# A minibinder for a Blastocystis trafficking protein particle complex subunit

The target is a trafficking protein particle complex subunit from Blastocystis.

Target sequence: MEDQPSTISAELLSLTYGAFISQIVKDYEDVTEINKQIDLLGYNMGLRLVEDYLSKTHTRGIKSFQATCQDVASKAFPMYTGVEASVENWNSDEQSCILRFTNNPLTLYVEIPDELKGIHYSGVYCGVIRGALEMIHMKVECVFKEDMLLGAPANEIKIRFIEYLDDSTQYMLDDE

Starting binder: MSEEEKKELIEKVIERLIEQGFDEEEVREVIKAIIEGNPDAIDYFLENIADGDLEDKTETLALLLAFLIRMVKSKN

Computed backbone of the complex, before any changes:
Amino acid sequence: MEDQPSTISAELLSLTYGAFISQIVKDYEDVTEINKQIDLLGYNMGLRLVEDYLSKTHTRGIKSFQATCQDVASKAFPMYTGVEASVENWNSDEQSCILRFTNNPLTLYVEIPDELKGIHYSGVYCGVIRGALEMIHMKVECVFKEDMLLGAPANEIKIRFIEYLDDSTQYMLDDE
Amino acid sequence: MSEEEKKELIEKVIERLIEQGFDEEEVREVIKAIIEGNPDAIDYFLENIADGDLEDKTETLALLLAFLIRMVKSKN
């Protein structure tokens, strides 16, 4: 009999995520801090997932924020979640868009006790996007606007561009 | 992902966990058990292997979750 692992199920992934959230809740107790840690969990995941993404897609770089958001929706989301996403409501003045998707395999088997209301269980997605984009030199803000766990018809994340990150330009502010 | 690529990924994850201070044999057992779907392995990991300050713990959890996401395949 083969003892070689082949794949894991989406159920195992979701149960693992739930267990990790429960541990964060246990460690921090305060809802605001818990939500901050969920975002940080996603951020650290994103740092790792983007390296895998770039390797698998042979991507040499991302040219613009709008093109990057489209790649997140049409390439990265299907690759890692199996869920197609769409970029909607591009806003040039704000440099923002809405990432919309209708399935959430990470939270498919989530069981959140009612006494922990206010926990942003899907907030990990915002962290992942923020961490991944920071690794490719884009600082963004991500906010979950609509969450199917809370009864919305779809999940919606607002992604807003803040600035391009430069490896070494923080030291000077044009001191002449 | 090929079987060779999966083995390489698993070894990289183990190496990263060892760098964070985990015991190699315990890490190998826990990772194997998690991949095989043993529900007790996750609890064991949380109680005994990810014991560190809270910031390091979150990073360790992220490492494992990112690994598991890459191991998920459609069951078509």

All structures and binding effects described here are computed estimates that only experiments could confirm.

## Helix 4, the binder's tail and the target's N-terminal loop

The first mutant is A66T+K75N. Binder A66, in helix 4, rests against target R48 and L49, while K75, in the tail, has no lasting partner. The prediction looks like an improvement, and this mutant becomes the baseline. T66 keeps both neighbours, N75 grazes target M79 through G82, and binder L54 loses target D27. Threonine may fill its site better than alanine, but neither substitution is tested alone.

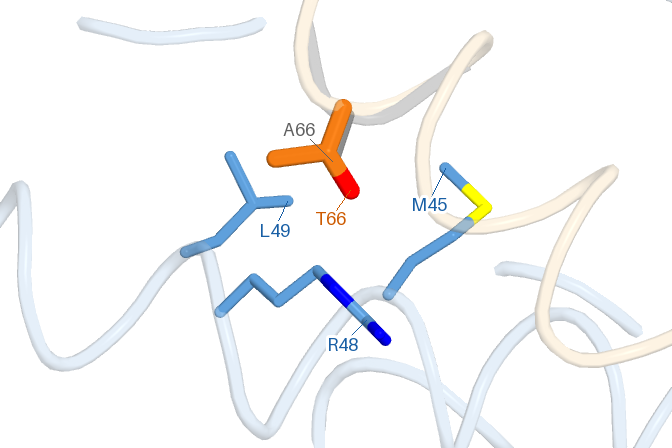
A66T beside target M45, R48 and L49, with the old side chain gray, the new one orange and target residues blue. Each close-up shows one of several predicted models, with close polar atoms joined by dashes; the text counts only contacts that most of the models share.

I35M alters a helix 2 residue that only brushes P5, T7 and I8 in the target's N-terminal loop. Predicted binding improves, and M35 joins the baseline. Methionine settles against target S6, T7 and I8, although binder L63 loses target R48 and binder M71 stops leaning on I8. A longer, flexible side chain probably reaches this loop more easily than branched isoleucine.

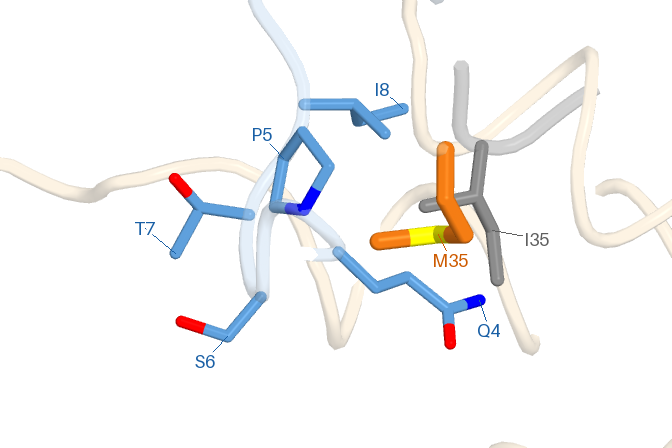
I35M with target residues Q4 through I8.

T58L replaces a helix 4 threonine that hydrogen-bonds to target Q37 and lies against L40 and L41. Compared with the baseline, the mutant is predicted to bind more weakly and is dropped. Leucine keeps the nonpolar contacts, and binder L63 regains target R48, but the hydrogen bond is gone. The site seems to favor threonine's combination of a methyl and a hydroxyl.

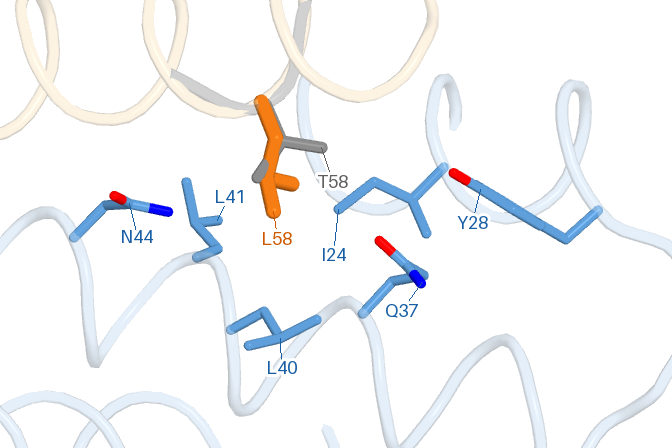
T58L among target I24, Y28, Q37, L40, L41 and N44.

N76Q lengthens the binder's last residue, which skims target P78 and M79. The computed result looks like a wash, so the baseline stands. Q76 lies against target T7 instead, suggesting a mobile chain end that contributes little in either place.

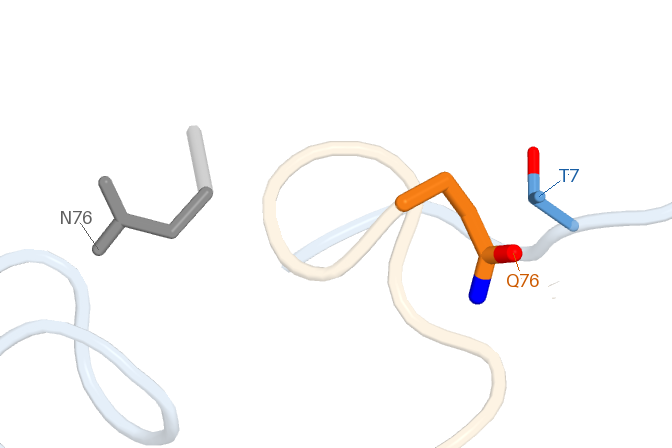
N76Q near target T7, with the old binder laid onto the new pose.

## The surface around target F20 and Y28, and outlying positions

In F22M+L54P+L61M, binder F22 makes no consistent target contact, while L54 and L61 of helix 4 meet target Y28 and F20 respectively. Modelled binding improves, and all three substitutions enter the baseline. M22 stays off the interface, P54 keeps Y28, and M61 spans F20 and Q23. Binder L63, L68 and M71 also pick up target R48, L13 and I8 respectively. Methionine's reach may help, as may proline's rigidity near the start of a helix, but their shares cannot be separated.

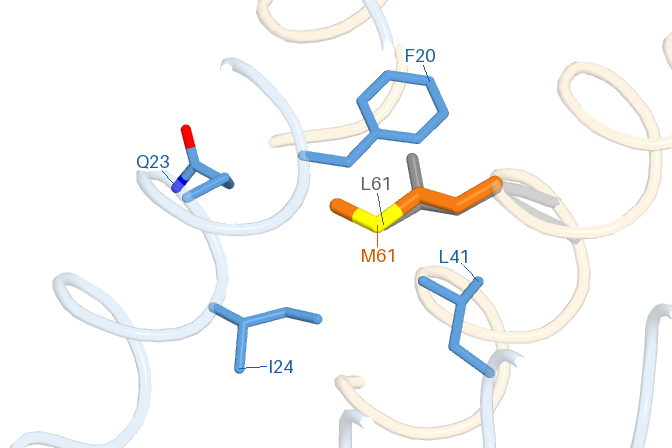
L61M with target F20, Q23, I24 and L41.

T58A+L64H+N75Y changes the binder's partner for target Q37, L40 and L41, a leucine against target F20, and the tail asparagine, which now hydrogen-bonds to the backbone of target Y80. The mutant fares far worse than the baseline in prediction and is discarded. It cannot be placed reliably on the target, so its contacts are unknown. Removing hydrogen-bonding groups while putting polar histidine on a nonpolar surface could plausibly account for this.

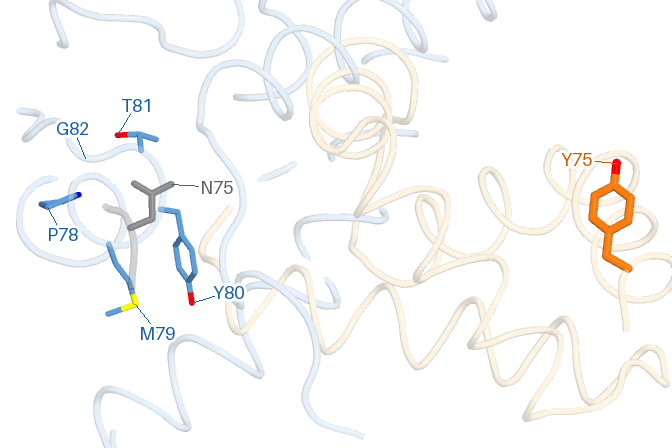
N75Y near target P78 through G82, with the mutant laid onto the earlier design's pose.

E3Y+P54A+L63M involves binder E3 in helix 1, hydrogen-bonded to target S6, along with P54 against target Y28 and L63 against target R48. The prediction looks about even, and the baseline is kept. Y3 loses hold of the target, A54 only grazes Y28, and M63 retains R48. Unless the effects cancel, neither the S6 bond nor close contact with Y28 is essential.

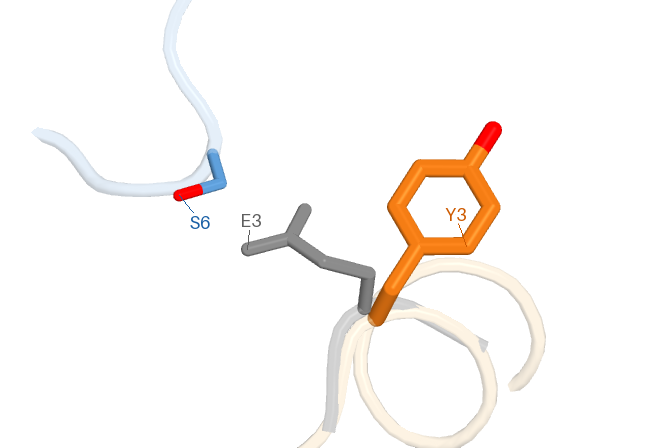
E3Y beside target S6.

## Helix 1 and the end of helix 4

Q20N+M71L shortens binder Q20, a helix 1 residue with no regular target partner, and replaces M71, which meets target I8 through both its side chain and a backbone hydrogen bond. Predicted binding worsens, and neither substitution is kept. L71 preserves the backbone bond but loses the side-chain contact, and N20 stays off the target. Binder K6 gains hydrogen bonds to target S6, and binder M35 reaches target P5. These contacts do not show which substitution is responsible.

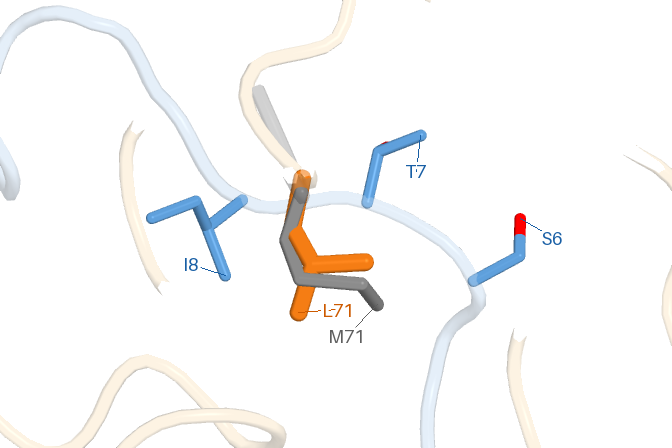
M71L with target S6, T7 and I8.

Q20N is next made alone, at the same position away from the interface. Against the baseline, it is predicted to bind far more weakly and is dropped. N20 still has no partner, yet binder E3, L68 and M71 lose their respective holds on target S6, L13 and I8, while binder E36 gains target P5. Asparagine suits helices less well than glutamine, so the effect may pass through the binder's fold. The previous setback therefore cannot simply be blamed on M71L.

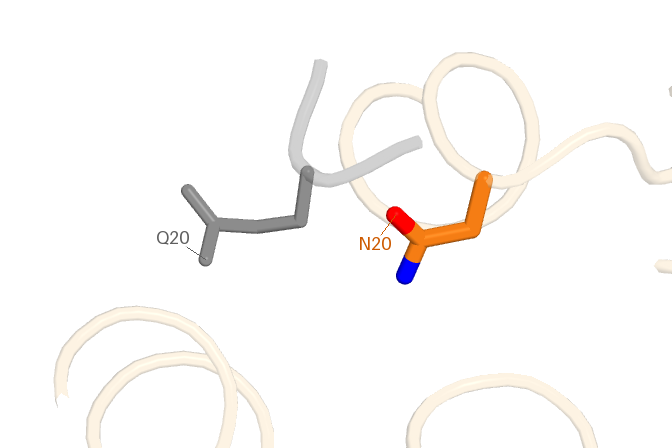
Q20N with the old binder laid onto the new pose and no target residue close enough to draw.

## The patch around target L49, D52 and Y80

R70F replaces a helix 4 arginine that forms a salt bridge with target D52 but also sits near the like charge of target K56. The prediction looks like a step backward, and R70 stays. F70 lies against target L49, D52 and Y80, while binder E3 and K6 lose target S6 and binder L68 loses target L13. The added nonpolar contact apparently fails to repay the lost charge pair.

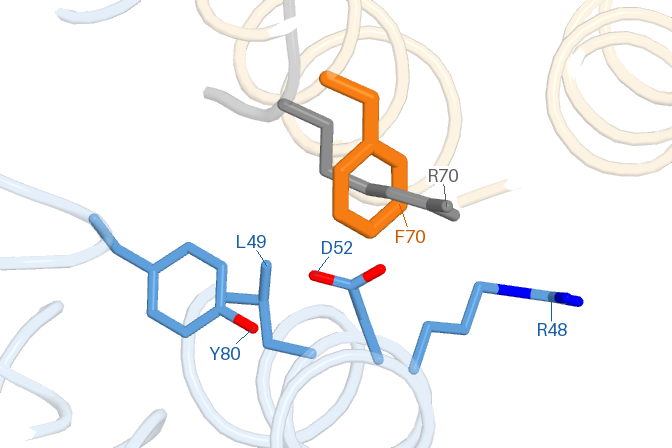
R70F among target R48, L49, D52 and Y80.

I49F+I69F enlarges binder I49, in helix 3 and off the interface, and I69, which nestles among target L13, L49 and Y80. Computed binding worsens greatly, leaving the baseline unchanged. F69 keeps L13 and Y80 but trades L49 for M45 and L106, and F49 finds no partner. Despite some gains elsewhere, binder L65 and V72 lose target T16 and A10. The ring at 69 may displace helix 4, or the one at 49 may disturb the binder's fold.

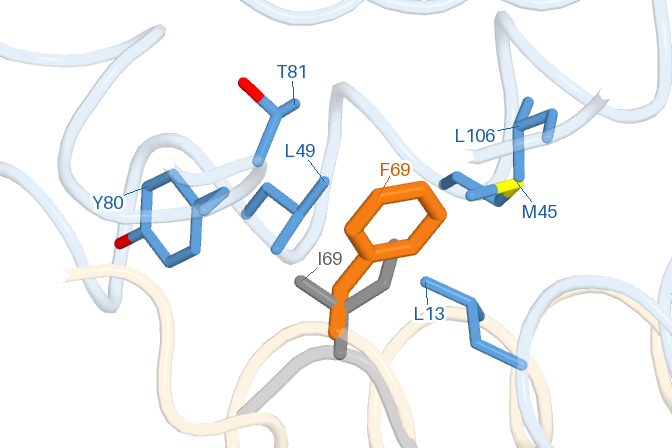
I69F among target L13, M45, L49, Y80, T81 and L106.

R70Y+N75V changes the binder residues that bond to target D52 and the backbone of target Y80. This mutant is predicted to bind less tightly than the baseline and is set aside. Y70 touches the same residues as F70 did, and V75 rests on Y80 without the hydrogen bond. The S6 and L13 contacts lost with R70F vanish again. The result fits a preference for polar pairing here, though either substitution could contribute.

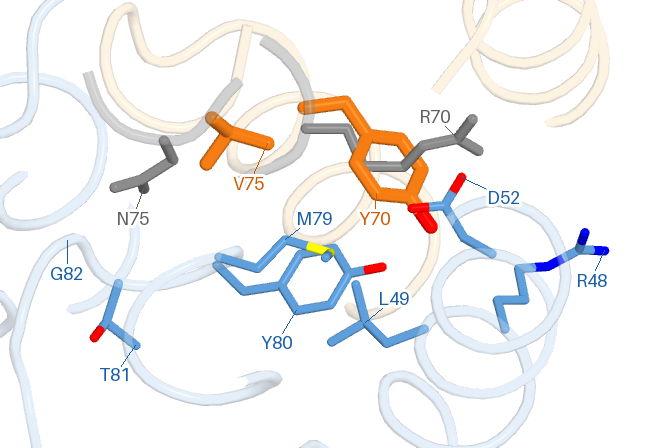
R70Y+N75V with target R48, L49, D52 and M79 through G82.

## The helical backbone and the flanks of the interface

M35P+L68P alters binder M35, against target T7 and I8, and L68, against target I8, L13 and T16. The prediction looks like a large step backward, and the pair is discarded. No dependable model of the complex emerges. Proline cannot donate a backbone hydrogen bond, so it may distort helices 2 and 4 as well as removing their nonpolar contacts. Unlike P54, P68 falls late in its helix.

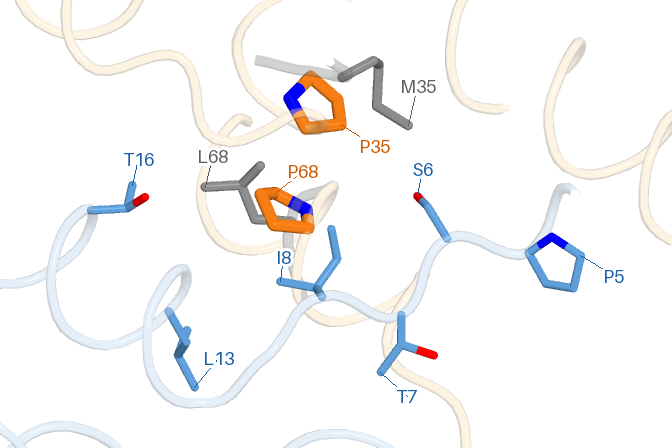
M35P+L68P with target P5 through I8, L13 and T16.

R70P returns to the binder arginine paired with target D52. Predicted binding worsens, so the baseline holds. P70 only skims target D52 and K56, binder E3 and K6 lose target S6, and binder L65 loses target T16. Binder E5 and K12 also approach the like charges of target D52 and R48. Helix strain may contribute, but every replacement tried at 70 gives up the salt bridge, which is the likeliest shared cause.

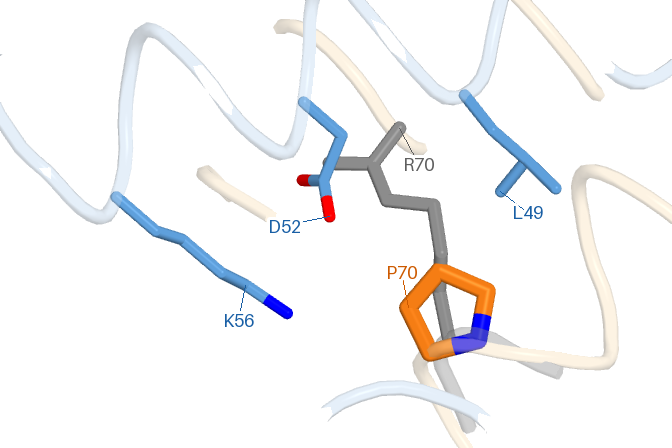
R70P near target L49, D52 and K56.

In L46F+E59T+N76T, binder L46 of helix 3 covers target A19, F20 and Q23, E59 forms a salt bridge with target R48, and N76 brushes target K56. The mutant is expected to bind more weakly than the baseline and is not kept. F46 loses A19, T59 merely grazes target N44 and R48, and T76 has no partner. Neighbouring contacts shift too, with binder F45 leaving target F20. The missing salt bridge and the bulkier ring are both plausible causes.

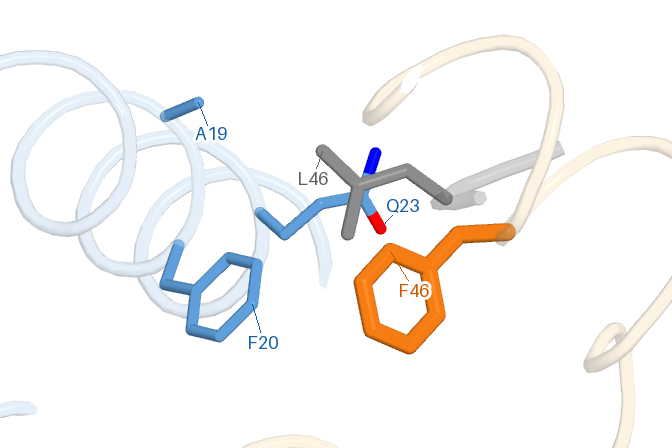
L46F with target A19, F20 and Q23.

E36D+V72L shortens binder E36, a helix 2 residue that skims target Q4, and enlarges V72, which sits just beyond helix 4 against target I8, A10 and L13. The prediction looks essentially unchanged, and the baseline remains. D36 has no lasting contact, while L72 keeps I8 and L13 but loses A10. Position 72 seems to accept either aliphatic side chain.

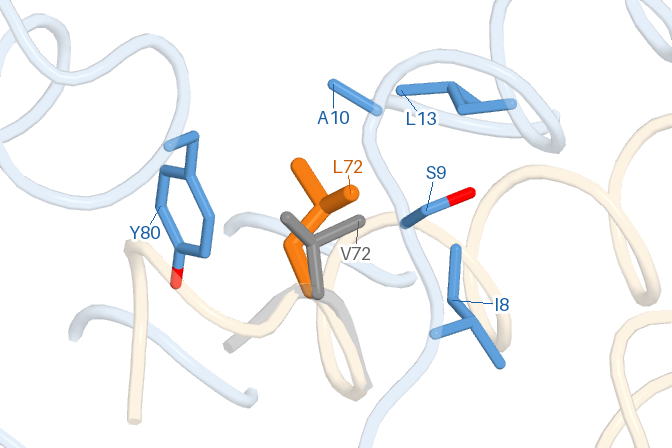
V72L among target I8, S9, A10, L13 and Y80.

## What this target wants from a binder

The best design carries F22M+I35M+L54P+L61M+A66T+K75N and is predicted to bind far better than the starting one, with a confidently modelled interface.

Final binder: MSEEEKKELIEKVIERLIEQGMDEEEVREVIKAIMEGNPDAIDYFLENIADGDPEDKTETMALLLTFLIRMVKSNN

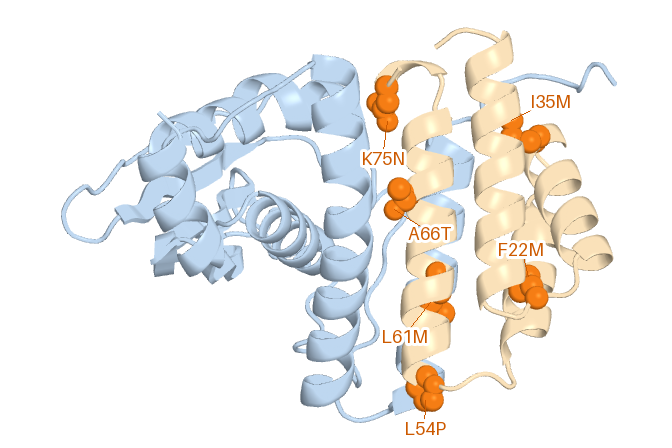
The final complex, with the target pale blue, the binder pale orange and side chains that differ from the start as orange spheres.

The predictions favor an intact helix 4 presenting nonpolar side chains. Binder M61, L64 and L65 gather around target F20, supported by F45 and L46 from helix 3, while binder L68, I69 and V72 cover target L13. At the target's N-terminal loop, flexible methionine is favored over isoleucine at binder position 35, and binder M71 and K73 bond to the backbone of target I8.

Around this core, the predictions favor matched polar groups: binder T58 for target Q37 and binder R70 for target D52, each supported by single substitutions. The pairings of binder E59 with target R48 and binder N75 with target Y80 have less direct support, and the salt bridge from binder K57 to target D27 is untested. Binder positions 3, 36, 54, 63, 72 and 76 appear to tolerate the changes tried.

The models disfavor trading polar partners for nonpolar bulk, placing proline late in helix 4, and shortening binder Q20 to asparagine, even though it lies off the interface. Phenylalanine at binder 46, 49 or 69 and histidine at 64 also deserve caution, although each appears only alongside other substitutions.